Scientist: The target is a DUF7344 domain-containing protein from Haladaptatus: MAQHQRPSLPLSEACQILSSHYRRQLLCYLQTKDADVANLDELVTHIHKKSKRETTPEQVRILLIHTHIPKLADYGVIEFDRRNKDIRYRDGTKLEDFLELLPAHTHST

The starting design is a nanobody: QLQLVESGGGLVQAGGSMRLSCAASRNAGGYAYGWHRQAPGKQRELVAKIYRRRTHYADSVKGRFTISRDNTKNTVYLQMNSLKVEDTAVYYCAAFEIFEIQTYWGQGTQVTVSS

Co-folded model of the target and the binder:
Amino acid sequence: MAQHQRPSLPLSEACQILSSHYRRQLLCYLQTKDADVANLDELVTHIHKKSKRETTPEQVRILLIHTHIPKLADYGVIEFDRRNKDIRYRDGTKLEDFLELLPAHTHST
Amino acid sequence: QLQLVESGGGLVQAGGSMRLSCAASRNAGGYAYGWHRQAPGKQRELVAKIYRRRTHYADSVKGRFTISRDNTKNTVYLQMNSLKVEDTAVYYCAAFEIFEIQTYWGQGTQVTVSS
């Protein structure tokens, strides 16, 4: 069955998802992993390493748990297993539908 | 940062087949890959693109060209069958980093289809 049952994500919601450096880093990192899964500790380490701010790993963890992971999960971009603290990127998301329009413009030149 | 190197171009007779390769310098998530081409005196145009399991083809090549990816080799391929003289162009590999809105280009490989 085709995956066309899900409506495309509005532009404003796509912009909100991509507006945070932390959310962009999280999504990019997940797509490098086997099965698109990473544990929360692994994500905290990766994102903290990429940060040039004077933040601690604990501060990054708090932001991910309370802000970024819930937001991405609410939009259906990831799944969060609170038991194992595993985060999975979801294939065929509304975000991916929106982004397919952008590559056509950037590739035409 | 990301480097793309095309290979596999050359001279081929009309009706023939050719496979282009594009080696990427690293494995990275969030990339859509594509092949573009530019014929003499024309603007560069999209030929095919691939992101994860999704593909798209220009109408002029649909049914004749196939894009594919080998993640273990960080390599994207363009299989070109039933080639026409009109397919003559420099073929460029491109990578679009979707979460950062950034495009990387290869240097191109010449494909010449003779009648």
């Amino acid at each position: 069955m085709a995956q066309h049952q899900r409506p495309s994500l509005p532009l404003s919601e796509a912009c909100q998802i991509l507006s945070s450096h932390y959310r962009r880093q999280l999504l990019c990192y997940l797509q490098t992993k086997d099965a698109d899964v990473a544990n929360l500790d692994e994500l905290v380490t990766h994102i903290h390493k990429k940060s040039k701010r004077e933040t601690t790993p604990e501060q990054v963890r708090i932001l991910l748990i309370h802000t970024h992971i819930p937001k991405l999960a609410d939009y259906g971009v990831i799944e969060f297993d609170r038991r194992n603290k595993d985060i999975r990127y979801r294939d065929g998301t509304k975000l991916e539908d929106f982004l397919e329009l952008l590559p056509a413009h950037t590739h035409s030149t | 940062q990301l480097q793309l190197v095309e290979s596999g171009g050359g001279l081929v007779q009309a009706g023939g087949s050719m496979r282009l390769s594009c080696a990427a310098s690293r494995n990275a998530g969030g990339y859509a890959y594509g092949w573009h081409r530019q014929a003499p005196g024309k603007q560069r145009e999209l030929v095919a693109k691939i992101y994860r399991r999704r593909t798209h083809y220009a109408d002029s090549v649909k049914g004749r060209f196939t894009i594919s990816r080998d993640n273990t080799k960080n390599t994207v391929y363009l299989q070109m069958n039933s080639l026409k003289v009109e397919d003559t162009a420099v073929y460029y590999c491109a990578a679009f980093e979707i979460f950062e809105i950034q495009t990387y280009w290869g240097q191109g490989t010449q494909v010449t289809v003779s009648s």

How does it sit?

Colleague: All structures and outcomes here are computed, not measured. Numbering runs sequentially along each chain, without an antibody scheme. In the binder's CDR3, Phe99 nestles among target Leu18, Leu27, Cys28, Gln31 and Leu99. In CDR2, Tyr51 hydrogen-bonds to target Gln31, while Arg52, Arg53 and Arg54 face the target's acidic Asp36, Asp91, Glu96, Asp97 and Glu100.

Scientist: Binder Phe96 rests against target Leu102, Pro103 and Thr106. Does F96Y retain, exceed or fall short of the starting design's binding?

Colleague: It is predicted to retain it, so the start remains the working design. Tyrosine makes no lasting contact, suggesting that this packing contributes little.

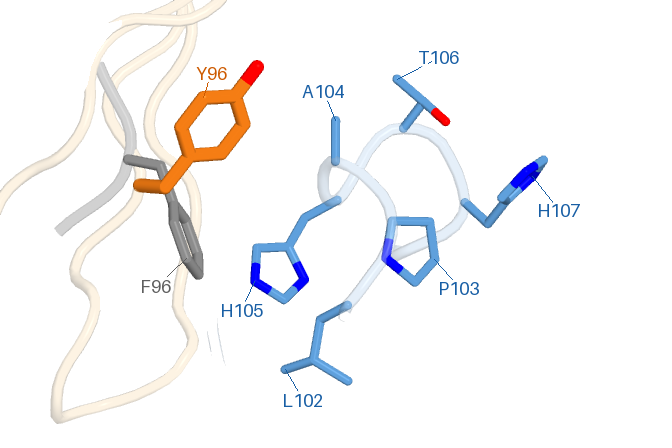
F96Y near target Leu102, Pro103 and Thr106, with the old side chain gray, the new one orange and target residues blue. In every panel, a dashed line is a polar contact in that particular model; the discussion ignores those that don't recur across predictions.

Scientist: Binder Ala28 and Gly29 graze the target around Thr32, Glu97 has no steady partner, and Glu100 salt-bridges target Arg24. How do A28I, G29K, E97N and E100F alter recognition?

Colleague: Predicted recognition improves, making this the working design. The pose shifts. Lys29 pairs with target Asp36 and hydrogen-bonds to the Gln31 and Lys33 backbones, while Phe100 lies against target Arg24, Gln25 and Cys28. Ile28 and Asn97 touch little or nothing. The new charge pair and ring packing may both help, but no swap is isolated.

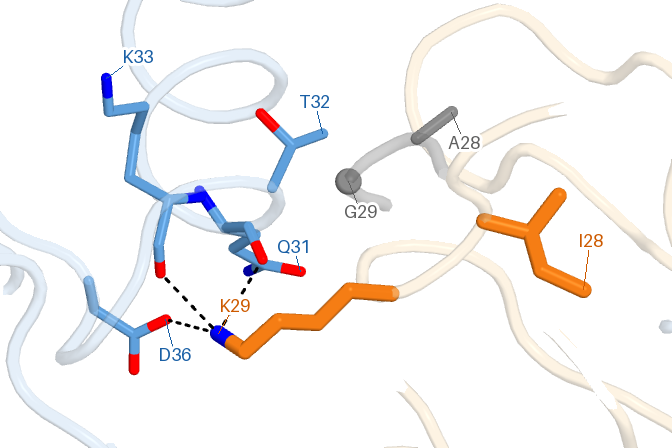
G29K and A28I near target Gln31, Thr32, Lys33 and Asp36, with the old binder laid onto the new pose.

Scientist: Binder Ala32, in CDR1, makes no steady contact. Is the A32I design going to bind worse?

Colleague: Yes, worse in the prediction. Isoleucine finds no partner, and binder Lys29 loses its hydrogen bond to target Gln31, though the contacts leave the cause unclear.

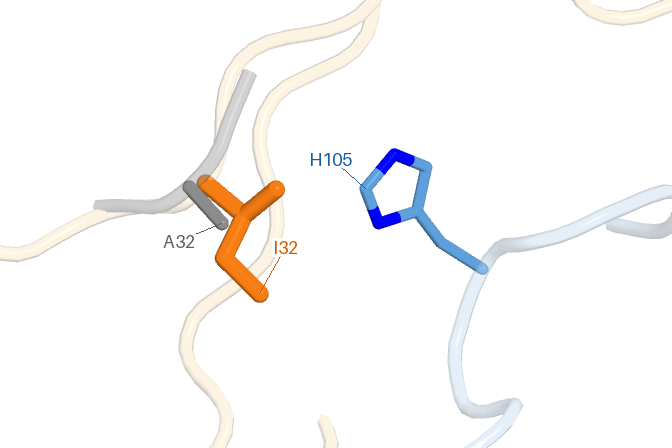
A32I with target His105.

Scientist: Binder Lys29 pairs with target Asp36, while Tyr51, Phe96 and Ile98 meet target Gln31, Ala104 and Leu99, respectively. Would K29E, Y51I, F96I and I98E hurt binding?

Colleague: Yes, they are predicted to hurt badly, and no reliable pose emerges. Plausibly, one glutamate repels Asp36 and the other sits poorly against nonpolar Leu99.

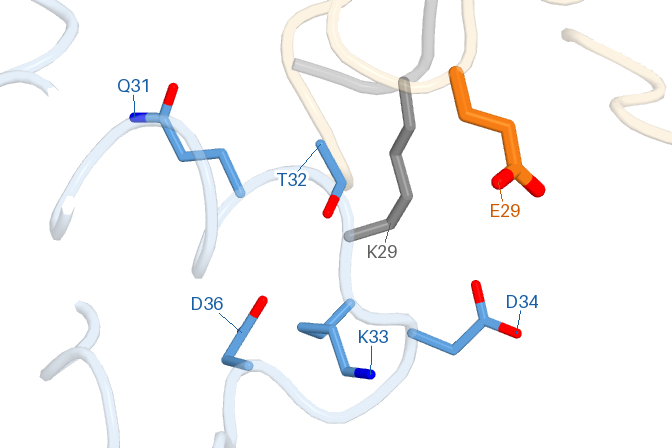
K29E near target Gln31, Thr32, Lys33 and Asp36.

Scientist: Binder Tyr51 bonds to target Gln31, Arg52 and Arg53 both pair with target Asp91, and Thr103 has no regular partner. How does binding compare after Y51L, R52N, R53H and T103V?

Colleague: It is expected to fall far short of the working design, with no dependable placement. Removing positive charge opposite an acidic surface is a likely contributor.

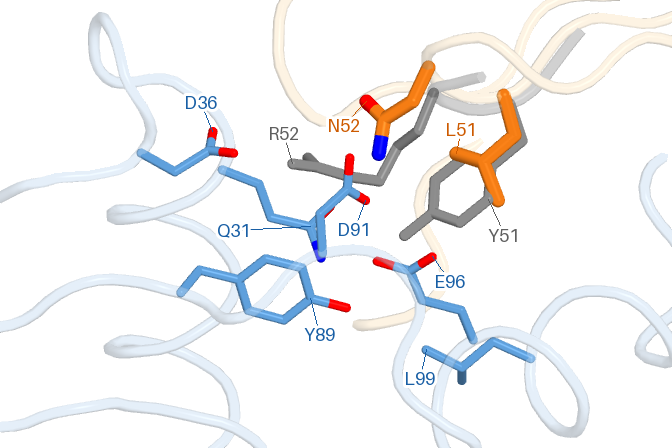
R52N and Y51L laid onto the earlier pose, near target Gln31, Asp36, Asp91 and Glu96.

Scientist: Binder Phe96 touches target Ala104, and Phe100 covers target Arg24, Gln25 and Cys28. Binder Ala32 and Gln102 lack steady contacts. What do A32L, F96L, F100E and Q102E do to recognition?

Colleague: Modelled recognition worsens sharply. Of the four, only binder Glu100 holds a contact, with target Cys28. Losing the ring's broad surface may explain part of this.

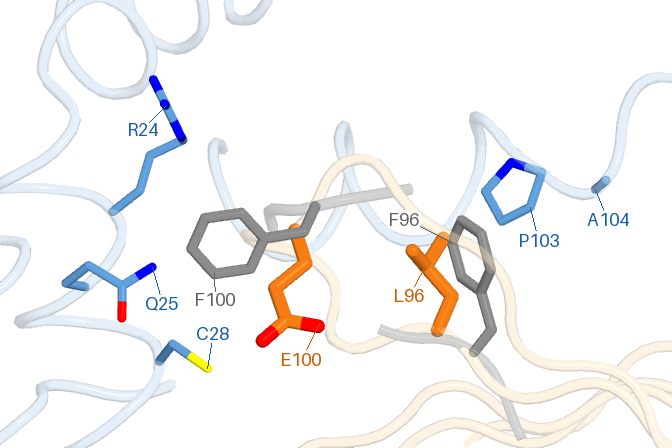
F100E and F96L near target Arg24, Gln25, Cys28, Pro103 and Ala104.

Scientist: Binder Lys29 and Arg52 pair with target Asp36, Arg52 and Arg53 with target Asp91, and Asn97 brushes target Cys28. Will a design with K29R, R52T, R53T and N97D bind worse?

Colleague: Yes, far worse by prediction, without a convincing pose. Short, neutral threonines probably cannot replace the arginines' reach and charge, although the other swaps could contribute.

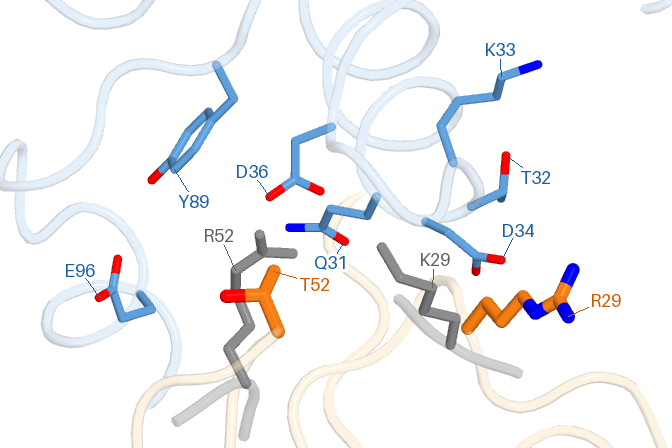
K29R and R52T near target Gln31, Asp36, Tyr89 and Glu96.

Scientist: Binder Arg52 bridges target Asp36, Asp91 and Glu96 and leans on Gln31 and Tyr89. Would R52K alone hurt?

Colleague: Yes, it is predicted to hurt greatly. Lysine keeps only the Asp91 and Glu96 bridges, the pose shifts, and binder Arg53 loses its salt bridge. Charge alone seems insufficient: arginine's flat, branched tip can bond in several directions while packing against neighbours.

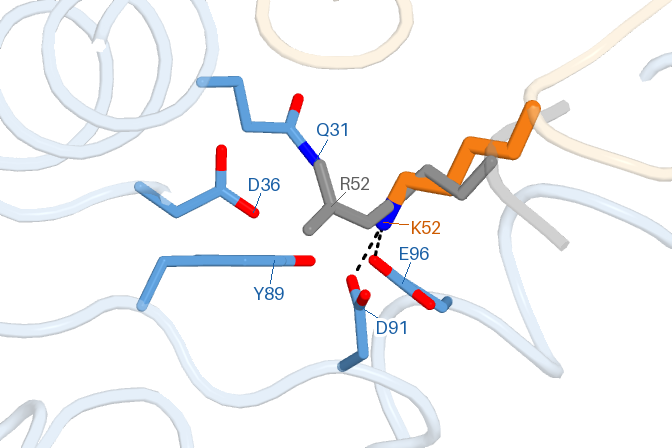
R52K among target Gln31, Asp36, Tyr89, Asp91 and Glu96.

Scientist: Binder Ile98 contacts target Leu99, Ile101 skims target Leu102, and Ala32 and Thr103 have no steady partners. With A32I, I98P, I101L and T103A, does binding match, exceed or trail the working design's?

Colleague: Predicted binding exceeds it, and all four swaps carry forward. Pro98 and Leu101 keep similar contacts, Ala103 has none, and Ile32 grazes target Leu99 and Glu100. Binder Arg52 gains a hydrogen bond to target Gln31 as Lys29 loses one. Proline might stiffen CDR3, but cannot be credited separately. A32I was unfavorable alone, so its effect may be outweighed or depend on context.

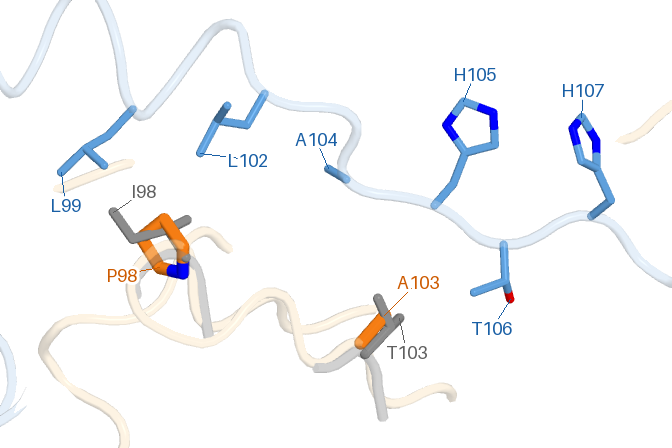
I98P and T103A near target Leu99, Leu102 and Thr106.

Scientist: Binder Phe100 lies across target Arg24, Gln25 and Cys28. How does F100M change recognition?

Colleague: Computed recognition becomes much worse. Methionine merely brushes Gln25, suggesting that this helix surface needs a broad, rigid ring beyond simple hydrophobicity.

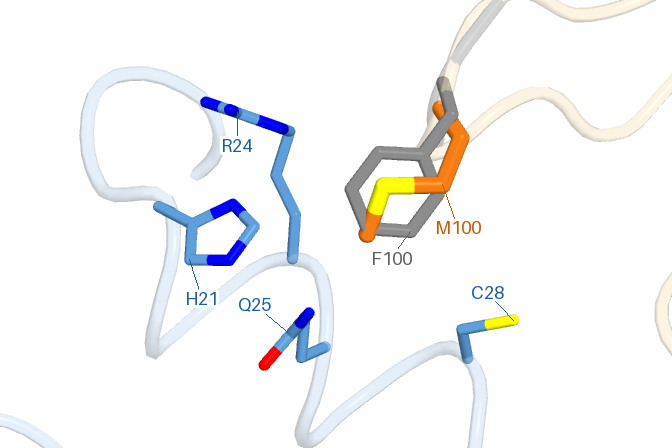
F100M near target His21, Arg24, Gln25 and Cys28.

Scientist: Binder Arg53 salt-bridges target Asp91. Is R53F going to weaken binding?

Colleague: No, predicted binding is about equal, and the working design keeps arginine. Phenylalanine rests against Asp91, so either the bridge matters little or packing compensates.

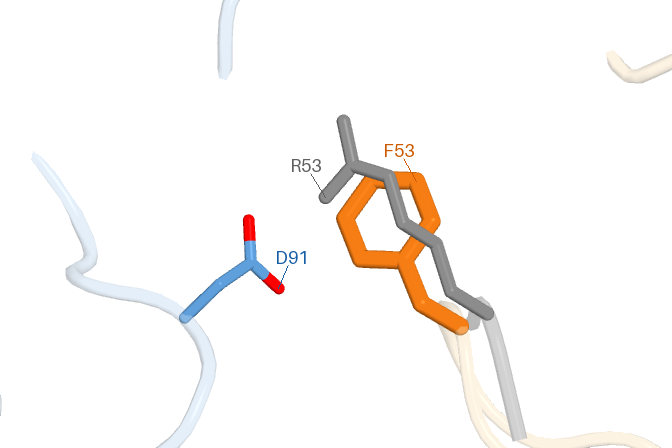
R53F beside target Asp91.

Scientist: Binder Tyr51 contacts target Gln31, Glu96 and Leu99, and Arg53 pairs with target Asp91. Binder Phe100 covers the target's Arg24 helix, and Leu101 grazes target Leu102. Would Y51Q, R53L, F100R and L101I hurt?

Colleague: Yes, a large loss is predicted, with no trustworthy pose. Two aromatic rings disappear, and the new arginine may repel target Arg24.

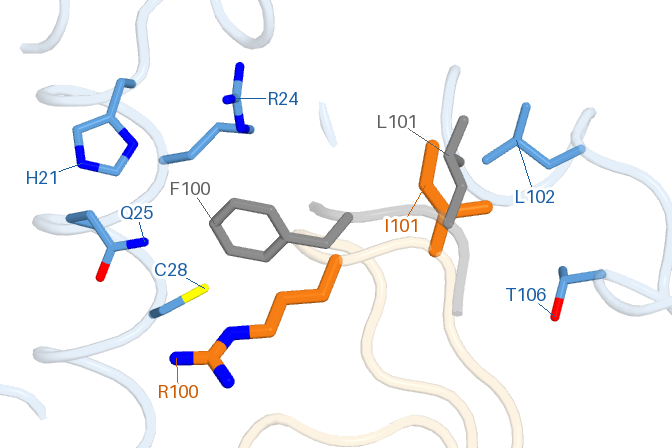
F100R and L101I near target Arg24, Gln25, Cys28 and Leu102.

Scientist: Binder Tyr51 and Pro98 touch target Leu99, Arg54 bridges target Glu96, Asp97 and Glu100, and Phe99 occupies the leucine-rich patch. Does binding hold up with Y51R, R54K, P98R and F99Y?

Colleague: It is predicted to fall far short. Both new arginines pair with target Glu96, but Lys54 reaches only target Glu100. Tyr99 keeps most packing but loses a backbone hydrogen bond to target Arg24. Putting polar groups against leucines may cost more than the new bridges return.

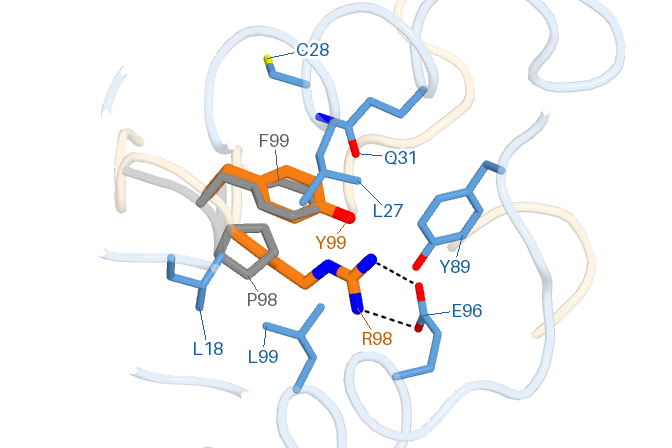
F99Y and P98R near target Leu18, Leu27, Glu96 and Leu99.

Scientist: Binder Tyr33, in CDR1, has no lasting target contact. How does Y33V affect recognition?

Colleague: Recognition is predicted to improve, and the swap joins the working design. Valine has no steady partner either. Binder Tyr51 gains packing against target Gln31, while Arg52 loses its hydrogen bond there. These contacts do not clearly explain the gain.

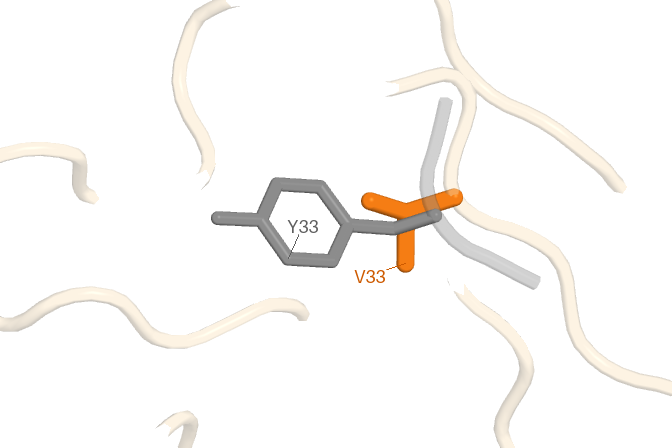
Y33V, with no target residue close enough to draw.

Scientist: Binder Arg54 sits near the target's positive Arg6 while bridging its Glu96, Asp97 and Glu100. Will the R54E design bind worse?

Colleague: Yes, it is expected to. Glutamate only grazes target Glu100. Facing three acids probably outweighs any relief from repulsion by Arg6.

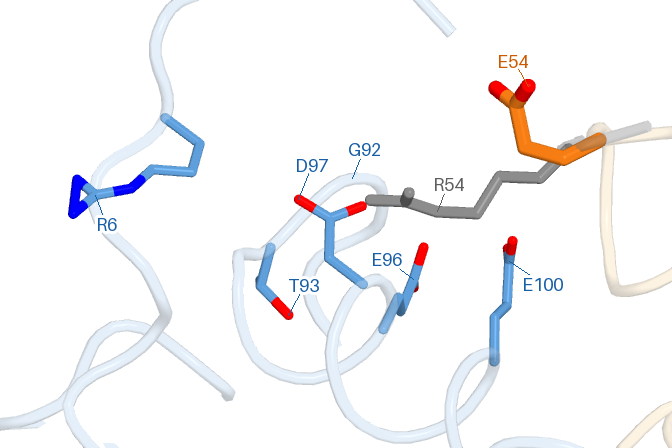
R54E near target Arg6, Glu96, Asp97 and Glu100.

Scientist: Binder His56, in CDR2, has no consistent partner. Would H56F hurt how it sticks?

Colleague: No, the prediction shows no real effect, and histidine stays. Phenylalanine also makes no steady contact, suggesting a peripheral position.

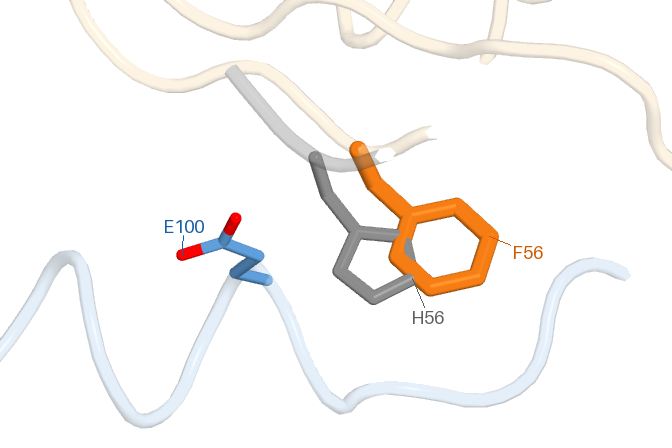
H56F with target Glu100.

Scientist: Which design comes out best overall?

Colleague: The one carrying A28I, G29K, A32I, Y33V, E97N, I98P, E100F, I101L and T103A. It has a confidently modelled interface and is predicted to bind far better than the start: QLQLVESGGGLVQAGGSMRLSCAASRNIKGYIVGWHRQAPGKQRELVAKIYRRRTHYADSVKGRFTISRDNTKNTVYLQMNSLKVEDTAVYYCAAFNPFFLQAYWGQGTQVTVSS

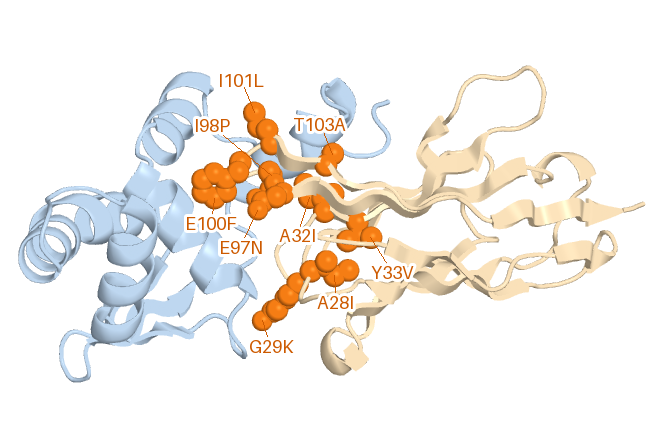
The whole final complex, with the target pale blue, the binder pale orange and side chains differing from the start as orange spheres.

Scientist: What does this target want from a binder?

Colleague: The predictions favor aromatic rings against its helices and positive charges facing its acids. Binder Phe99 fills the leucine-rich patch, Phe100 covers target Arg24, Gln25 and Cys28, and Tyr51 bonds to target Gln31. Binder Lys29, Arg52 and Arg54 engage the acidic surface. Single swaps most directly support arginine at binder positions 52 and 54, phenylalanine at 100, and valine over tyrosine at 33. Support for Lys29, Tyr51, Pro98 and Phe99 rests on contacts and grouped swaps, while positions 53, 56 and 96 each tolerate an aromatic replacement. The predictions argue against placing acids opposite the acidic surface, treating lysine as equivalent to Arg52, or giving up the ring at binder position 100.